The target is an EVE domain-containing protein from Natranaerobius thermophilus.

Target sequence: MYYIFIVNDYMLGDQVIPGKEIVDKLLNNNIWLFHSGTPNLKKIKPKDEAIIYIAGKGNRFFYANIIVEDQIKEYSLNMDIDDKFLDMFYLSCPIQVINIWSKPVYIHDIKEKLNFITDKKNYGLFFRQSTKIINKEDYHKIIEQGNNQN

Starting minibinder: SPEKLTPEEQVKFGKAMSKYFEEKGEEGAADISAFLMMKPPESEEDKEKYLQTLERAKKEYEKDPKGFGLTPEEFEKLIKALEARFQ

Co-folded model of the target and the binder:
Amino acid sequence: MYYIFIVNDYMLGDQVIPGKEIVDKLLNNNIWLFHSGTPNLKKIKPKDEAIIYIAGKGNRFFYANIIVEDQIKEYSLNMDIDDKFLDMFYLSCPIQVINIWSKPVYIHDIKEKLNFITDKKNYGLFFRQSTKIINKEDYHKIIEQGNNQN
Amino acid sequence: SPEKLTPEEQVKFGKAMSKYFEEKGEEGAADISAFLMMKPPESEEDKEKYLQTLERAKKEYEKDPKGFGLTPEEFEKLIKALEARFQ
Repeated sequence: MYYIFIVNDYMLGDQVIPGKEIVDKLLNNNIWLFHSGTPNLKKIKPKDEAIIYIAGKGNRFFYANIIVEDQIKEYSLNMDIDDKFLDMFYLSCPIQVINIWSKPVYIHDIKEKLNFITDKKNYGLFFRQSTKIINKEDYHKIIEQGNNQN
Repeated sequence: SPEKLTPEEQVKFGKAMSKYFEEKGEEGAADISAFLMMKPPESEEDKEKYLQTLERAKKEYEKDPKGFGLTPEEFEKLIKALEARFQ
């Protein structure tokens, strides 16, 4: 299966935690985090692949791709992330980081080529969930663009 | 102000809403509960769908308050906080 994993900025009380900061910490620790209501939680399996999309104003780009290495469950984690964030996002899986694109693929540069974006003006509607299944064709279009730019 | 959640309340109320809708097989509504910890959607179309999910949460609470695991006071605080995010 091929996925997009989507991260936005997080808010805890008055504190804003930038989505890119969260993603960098996850990738540096070779782990991905989920909450109990994450879409596709029971479908995501070892050897599945995901592209990481950082949503929100000032971002809106595909940043990296990963392979899921093991099942999603409650792992014992030691990470430099707020304890309240980890209380909500308490499910995890180990990942293999394949690419991190220093020149990320901005949504405006690729949205016309992607079949899952059926409304090109309102593309944000397709990034509302934290995980999304995509077909192999759209997955590889994003990968090819990211690799060609880097 | 009653519209502002503490970080502890955000996690408690977000988990309750997420778990409830996950158990109903409604992953989209469950995932929106995690958006309490994210910035609200910026487009009007996303905002409308978010508000539709909030209205549905109100209806589901009326039908099954115990399933949510929140008191009426807690649920009202959650809804006010979510609604305030679109002001």

All structures and outcomes here came from computational prediction, so real binding may differ.

## Candidate 1: F35H

F35H scored above the starting design. In the binder's second helix, Phe35 had made no steady target contact, whereas histidine packed against target Tyr10 and Phe89 and hydrogen-bonded to Tyr10. A ring with polar nitrogens probably suited this spot better. Binder Met38 also gained target Leu12, though binder Ser18 lost its hydrogen bond to the target's own His35. This became the reference.

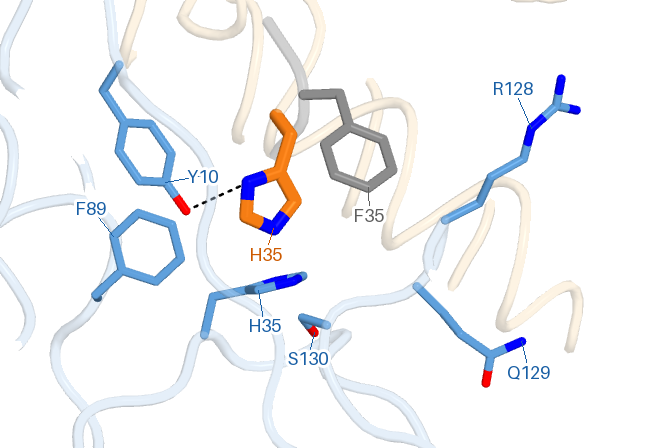
F35H near target Tyr10 and Phe89, with the old side chain gray, the new one orange and target residues blue. Here and below, any dashes link polar atoms that lie close in one sampled model; the text counts only contacts that most of the models share.

## Candidate 2: D31N

Predicted affinity decreased sharply with D31N. Binder Asp31, in the second helix, had hydrogen-bonded to target His35 and to both the side chain and backbone of Ser130. Asparagine is similar in size, yet the complex could no longer be modelled reliably, suggesting that this network depended on a charged carboxylate.

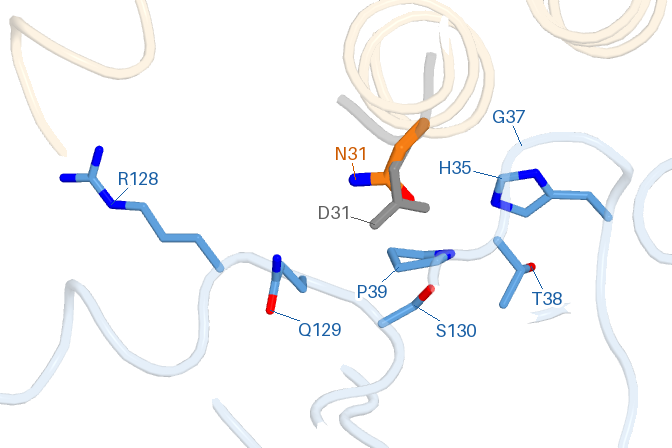
D31N near target His35, Pro39 and Ser130.

## Candidate 3: D31E

Lengthening the same acid with D31E scored below the reference. Glutamate held on to target Ser130 and Pro39 but missed the hydrogen bond to target His35. Binder Glu22 also lost target Ser36, and binder His35 lost its bond to Tyr10. The extra methylene may have fitted awkwardly in this background.

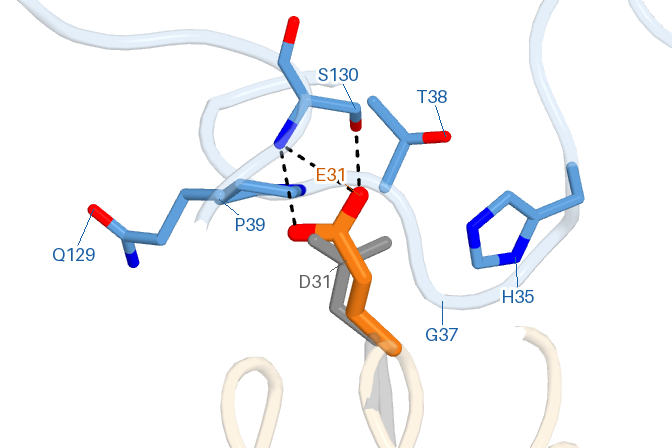
D31E near target His35, Pro39 and Ser130.

## Candidate 4: S18H

S18H fell far below the reference. Binder Ser18, in the first helix, had only grazed target His35 and Gly37. With histidine there was no trustworthy placement of the binder, perhaps because the gap could not hold a ring.

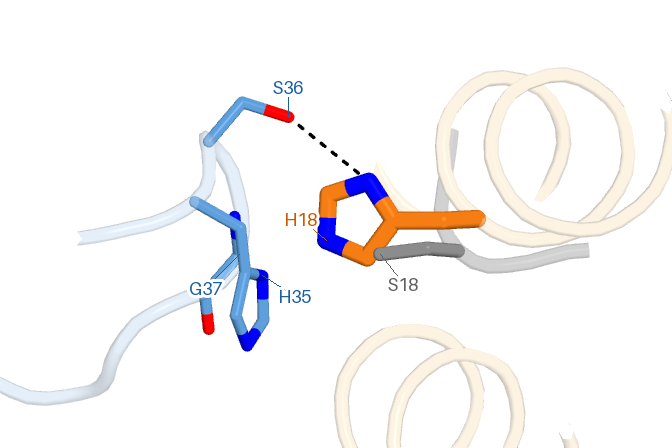
S18H near target His35, Ser36 and Gly37.

## Candidate 5: A30V

A30V brought a large decrease in predicted affinity. Binder Ala30 faced target His35 and Gly37 from the second helix, with little contact. Valine left the binding mode uncertain, so its branched side chain may have crowded this target loop.

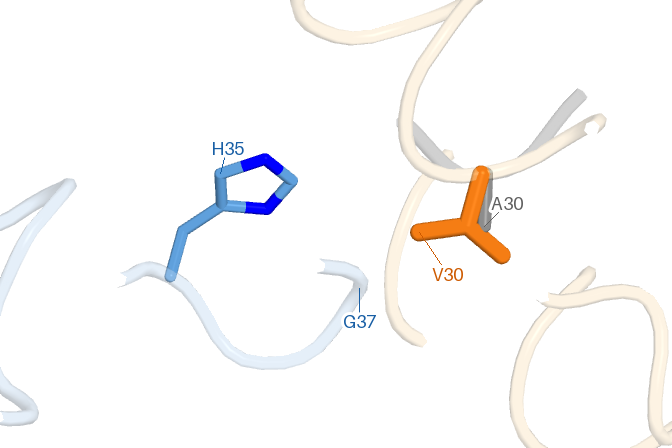
A30V near target His35 and Gly37.

## Candidate 6: P7F

With P7F, the design scored well below the reference. Binder Pro7, at the start of the first helix, had nestled against target Leu12, Gly13 and Lys84. No dependable complex emerged with phenylalanine, which was plausibly too large to replace the compact proline ring.

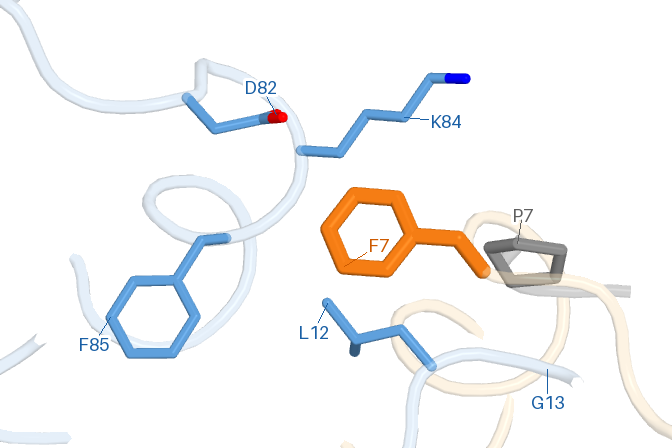
P7F near target Leu12, Gly13 and Lys84.

## Candidate 7: A34V

Predicted affinity increased with A34V. In the binder's second helix, Ala34 had touched only target His35, while valine also reached Met88 and Phe89. Its added methyl groups likely filled space against that hydrophobic patch. Binder Glu22 gained a hydrogen bond to the target Gly37 backbone, although binder His35 let go of Tyr10 and Phe89. The reference now carried F35H/A34V.

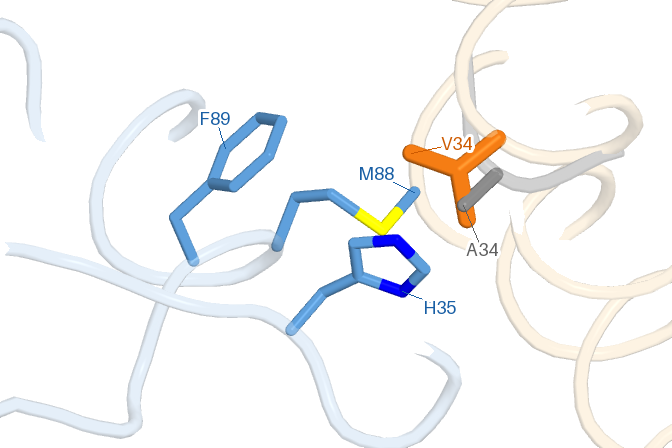
A34V near target His35, Met88 and Phe89.

## Candidate 8: E22A

E22A scored below the reference. From the first helix, binder Glu22 had hydrogen-bonded to target Ser36 and the Gly37 backbone, which alanine could only brush. Binder Ser18 picked up bonds to target His35 and Gly37, but these apparently did not make up for the missing glutamate.

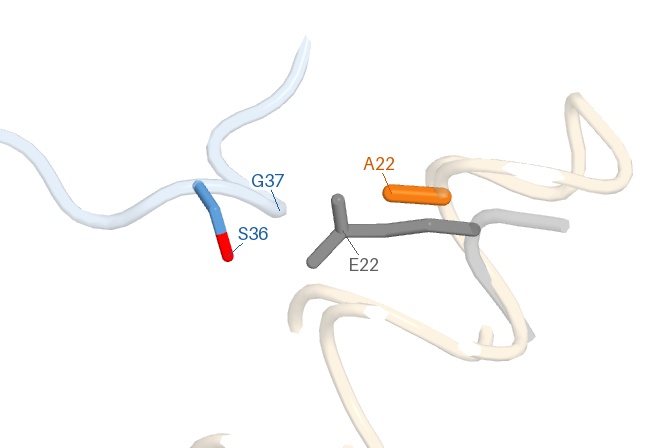
E22A near target Ser36 and Gly37.

## Candidate 9: D31E

Retried with Val34 present, D31E scored about level with the reference. This time glutamate kept the hydrogen bonds to target His35 and Ser130 and added packing against Gln129. Binder Glu45 gained a salt bridge to target Arg128, but binder Glu22 lost its bonds to Ser36 and Gly37. The gains and losses may have cancelled, and Asp31 stayed.

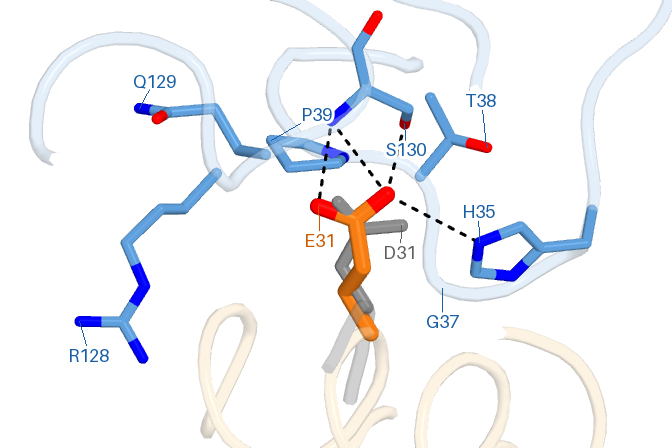
D31E near target His35, Gln129 and Ser130.

## Candidate 10: P7A

Predicted affinity decreased with P7A. Alanine at binder position 7 still met target Leu12 and Lys84 but no longer Gly13. Since a small replacement also fared poorly, proline's particular shape, or its rigidity at the start of the helix, probably mattered.

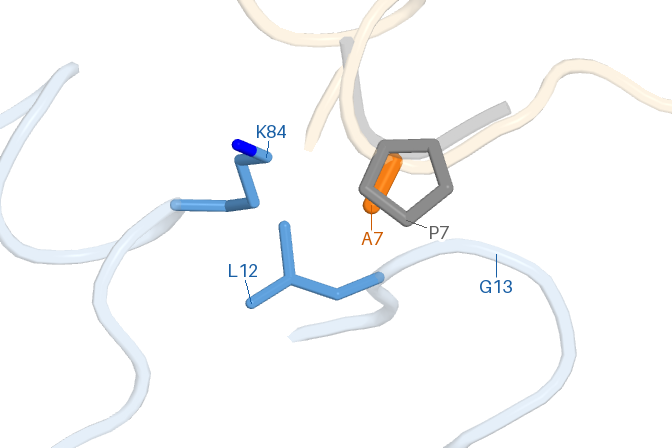
P7A near target Leu12, Gly13 and Lys84.

## Candidate 11: P40E

P40E scored above the reference. Binder Pro40, in the loop after the second helix, had lain against target Asp9, Tyr10 and Met11, and glutamate kept only Met11. The gain may have been indirect, with a more flexible loop letting its neighbors settle: binder Glu42 formed a hydrogen bond to the target Gly56 backbone, and binder His35 formed one to the Arg128 backbone. The reference became F35H/A34V/P40E.

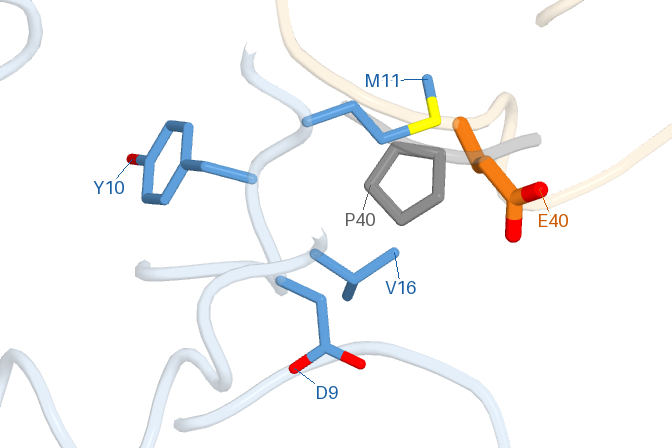
P40E near target Asp9, Tyr10 and Met11.

## Candidate 12: D31E

On this new background, D31E left predicted affinity essentially unchanged. Glutamate bonded to target Ser130 and packed more widely, but made no hydrogen bond to target His35. Binder Glu22 again lost its bonds to Ser36 and Gly37. The longer acid seemed tolerable without offering an advantage, and was not kept.

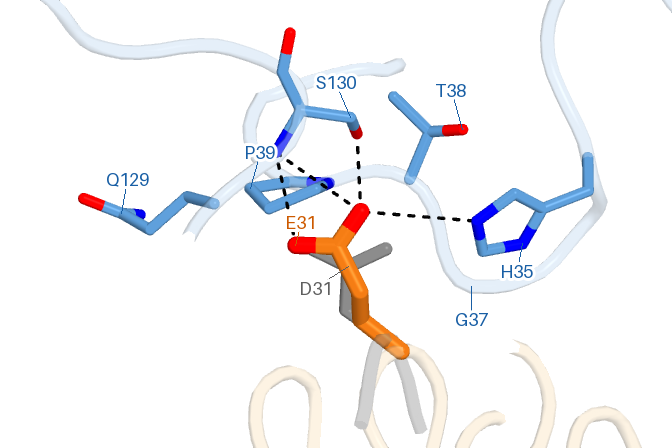
D31E near target His35, Pro39, Gln129 and Ser130.

## Candidate 13: E76D

E76D scored below the reference. Neither residue at this position in the binder's fourth helix steadily touched the target, and the scattered contact changes elsewhere gave no clear explanation. Aspartate is less favorable in helices than glutamate, so an effect on the fold was possible.

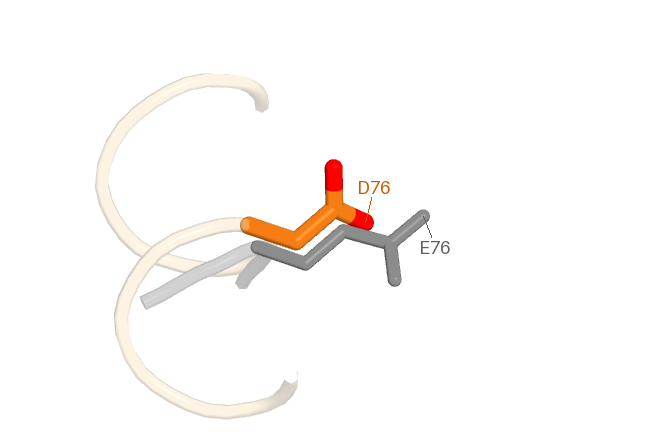
E76D, with no target residue close enough to be drawn.

## Candidate 14: M38I

M38I decreased predicted affinity. At the end of the second helix, binder Met38 had packed against target Leu12, Met88 and Phe89 and made a backbone-to-backbone hydrogen bond with Met11. Isoleucine lost all of these and lay against Asn8 and Tyr10 instead. Methionine's long, flexible chain probably reached the hydrophobic patch in a way the branched residue could not.

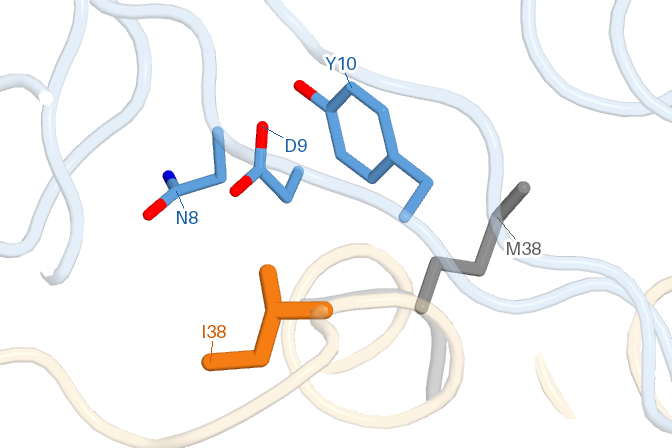
M38I near target Asn8, Asp9 and Tyr10, with the old binder laid onto the new pose.

## Candidate 15: P7L

P7L landed far below the reference. Like alanine, leucine kept target Leu12 and Lys84 but lost Gly13, and the nearby salt bridge from binder Lys4 to target Asp14 also disappeared. Taken together, the mutations here suggested that proline fitted best and that extra bulk cost more than trimming.

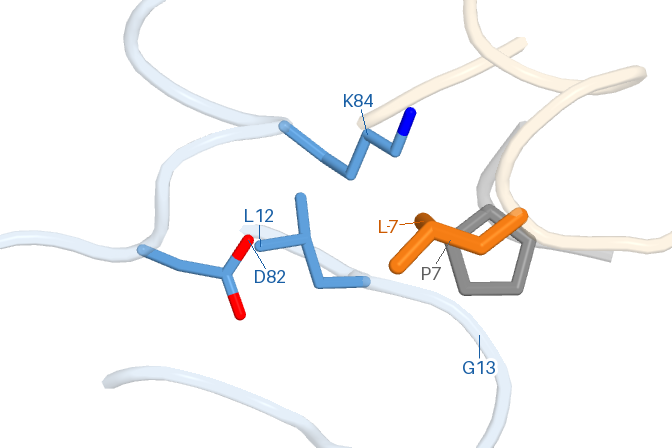
P7L near target Leu12, Gly13 and Lys84.

## Candidate 16: E42V

Predicted affinity decreased steeply with E42V. Binder Glu42, a loop residue, had rested on target Gly56 and hydrogen-bonded to its backbone. Valine gave no convincing bound arrangement. Its side chain cannot form that bond and was probably a poor match for a region bordered by target Lys57 and Arg60.

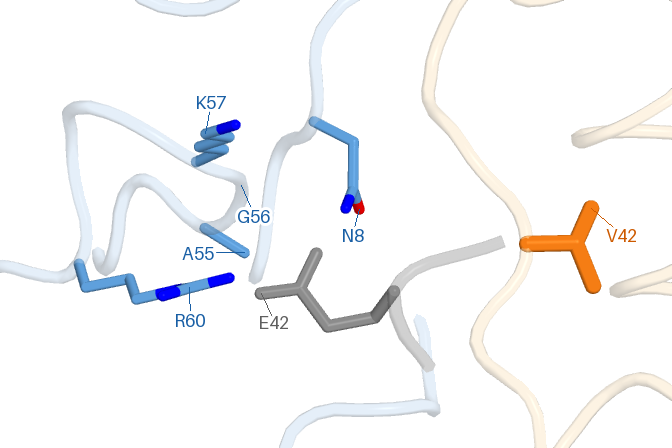
E42V near target Gly56, Lys57 and Arg60, with the variant laid onto the earlier design's pose.

## Candidate 17: E27N

E27N scored below the reference. Binder Glu27, in the second helix, had packed on target Pro39 and hydrogen-bonded to the Asn40 backbone. Asparagine, shorter and neutral, did neither and only skimmed Gly37, so reach, charge or both likely mattered.

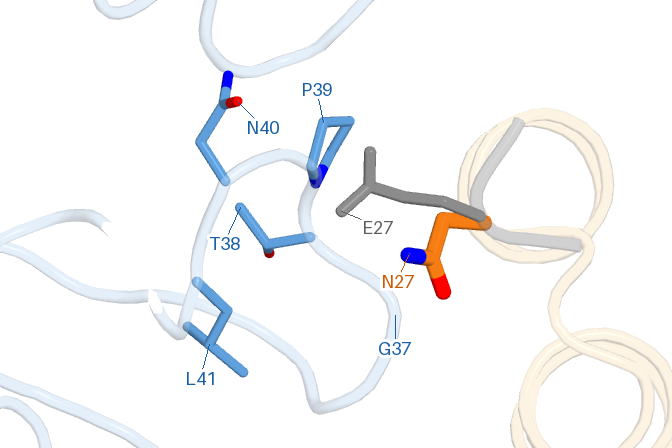
E27N near target Gly37, Pro39 and Asn40.

## Candidate 18: V34M

V34M produced a large decrease in predicted affinity. Methionine retained target His35 and Met88 but lost Phe89. Binder His35 also lost a hydrogen bond to target Ser130, and binder Glu22 came away from Gly37. The site seemed to suit valine's intermediate size, with alanine too small and methionine too long.

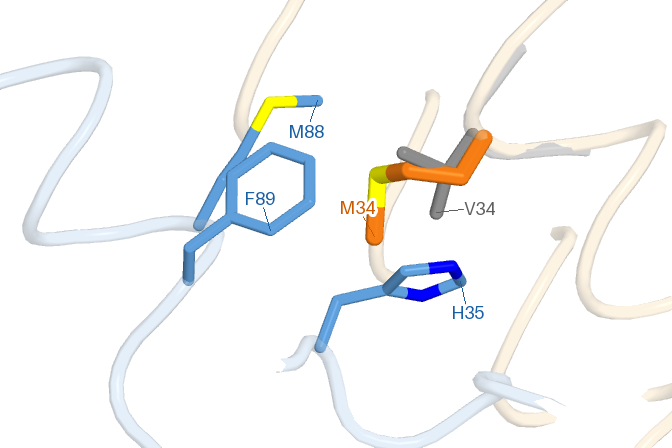
V34M near target His35, Met88 and Phe89.

## The final design

The best design was candidate 11, carrying F35H/A34V/P40E. It scored far above the starting design, and its interface was predicted with confidence.

Final sequence: SPEKLTPEEQVKFGKAMSKYFEEKGEEGAADISVHLMMKEPESEEDKEKYLQTLERAKKEYEKDPKGFGLTPEEFEKLIKALEARFQ

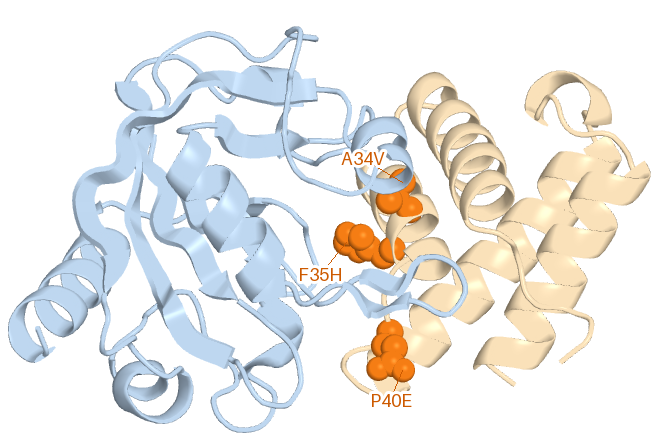
The final complex, with the target pale blue, the binder pale orange and the side chains changed from the start as orange spheres.

The predictions favored a closely fitted hydrophobic center, with binder Val34 and Met38 against target Met88 and Phe89, and Met38 also reaching Leu12. Beside it, they favored an acid at binder position 31 for target His35 and Ser130, with aspartate the most consistent choice. Histidine was preferred to phenylalanine at binder position 35, where it ended up bonding to target Ser130 and the Arg128 backbone.

Around that center, the models favored glutamates at binder positions 22, 27 and 42, long enough to hydrogen-bond to the target backbone at Gly37, Asn40 and Gly56. Proline was preferred at binder position 7, against target Leu12, Gly13 and Lys84, while glutamate did better than proline at position 40.

The predictions disfavored added bulk at binder positions 7, 18 and 30, a long side chain at 34 and a branched one at 38. They also argued against replacing the acids at 22, 27, 31 and 42 with neutral residues.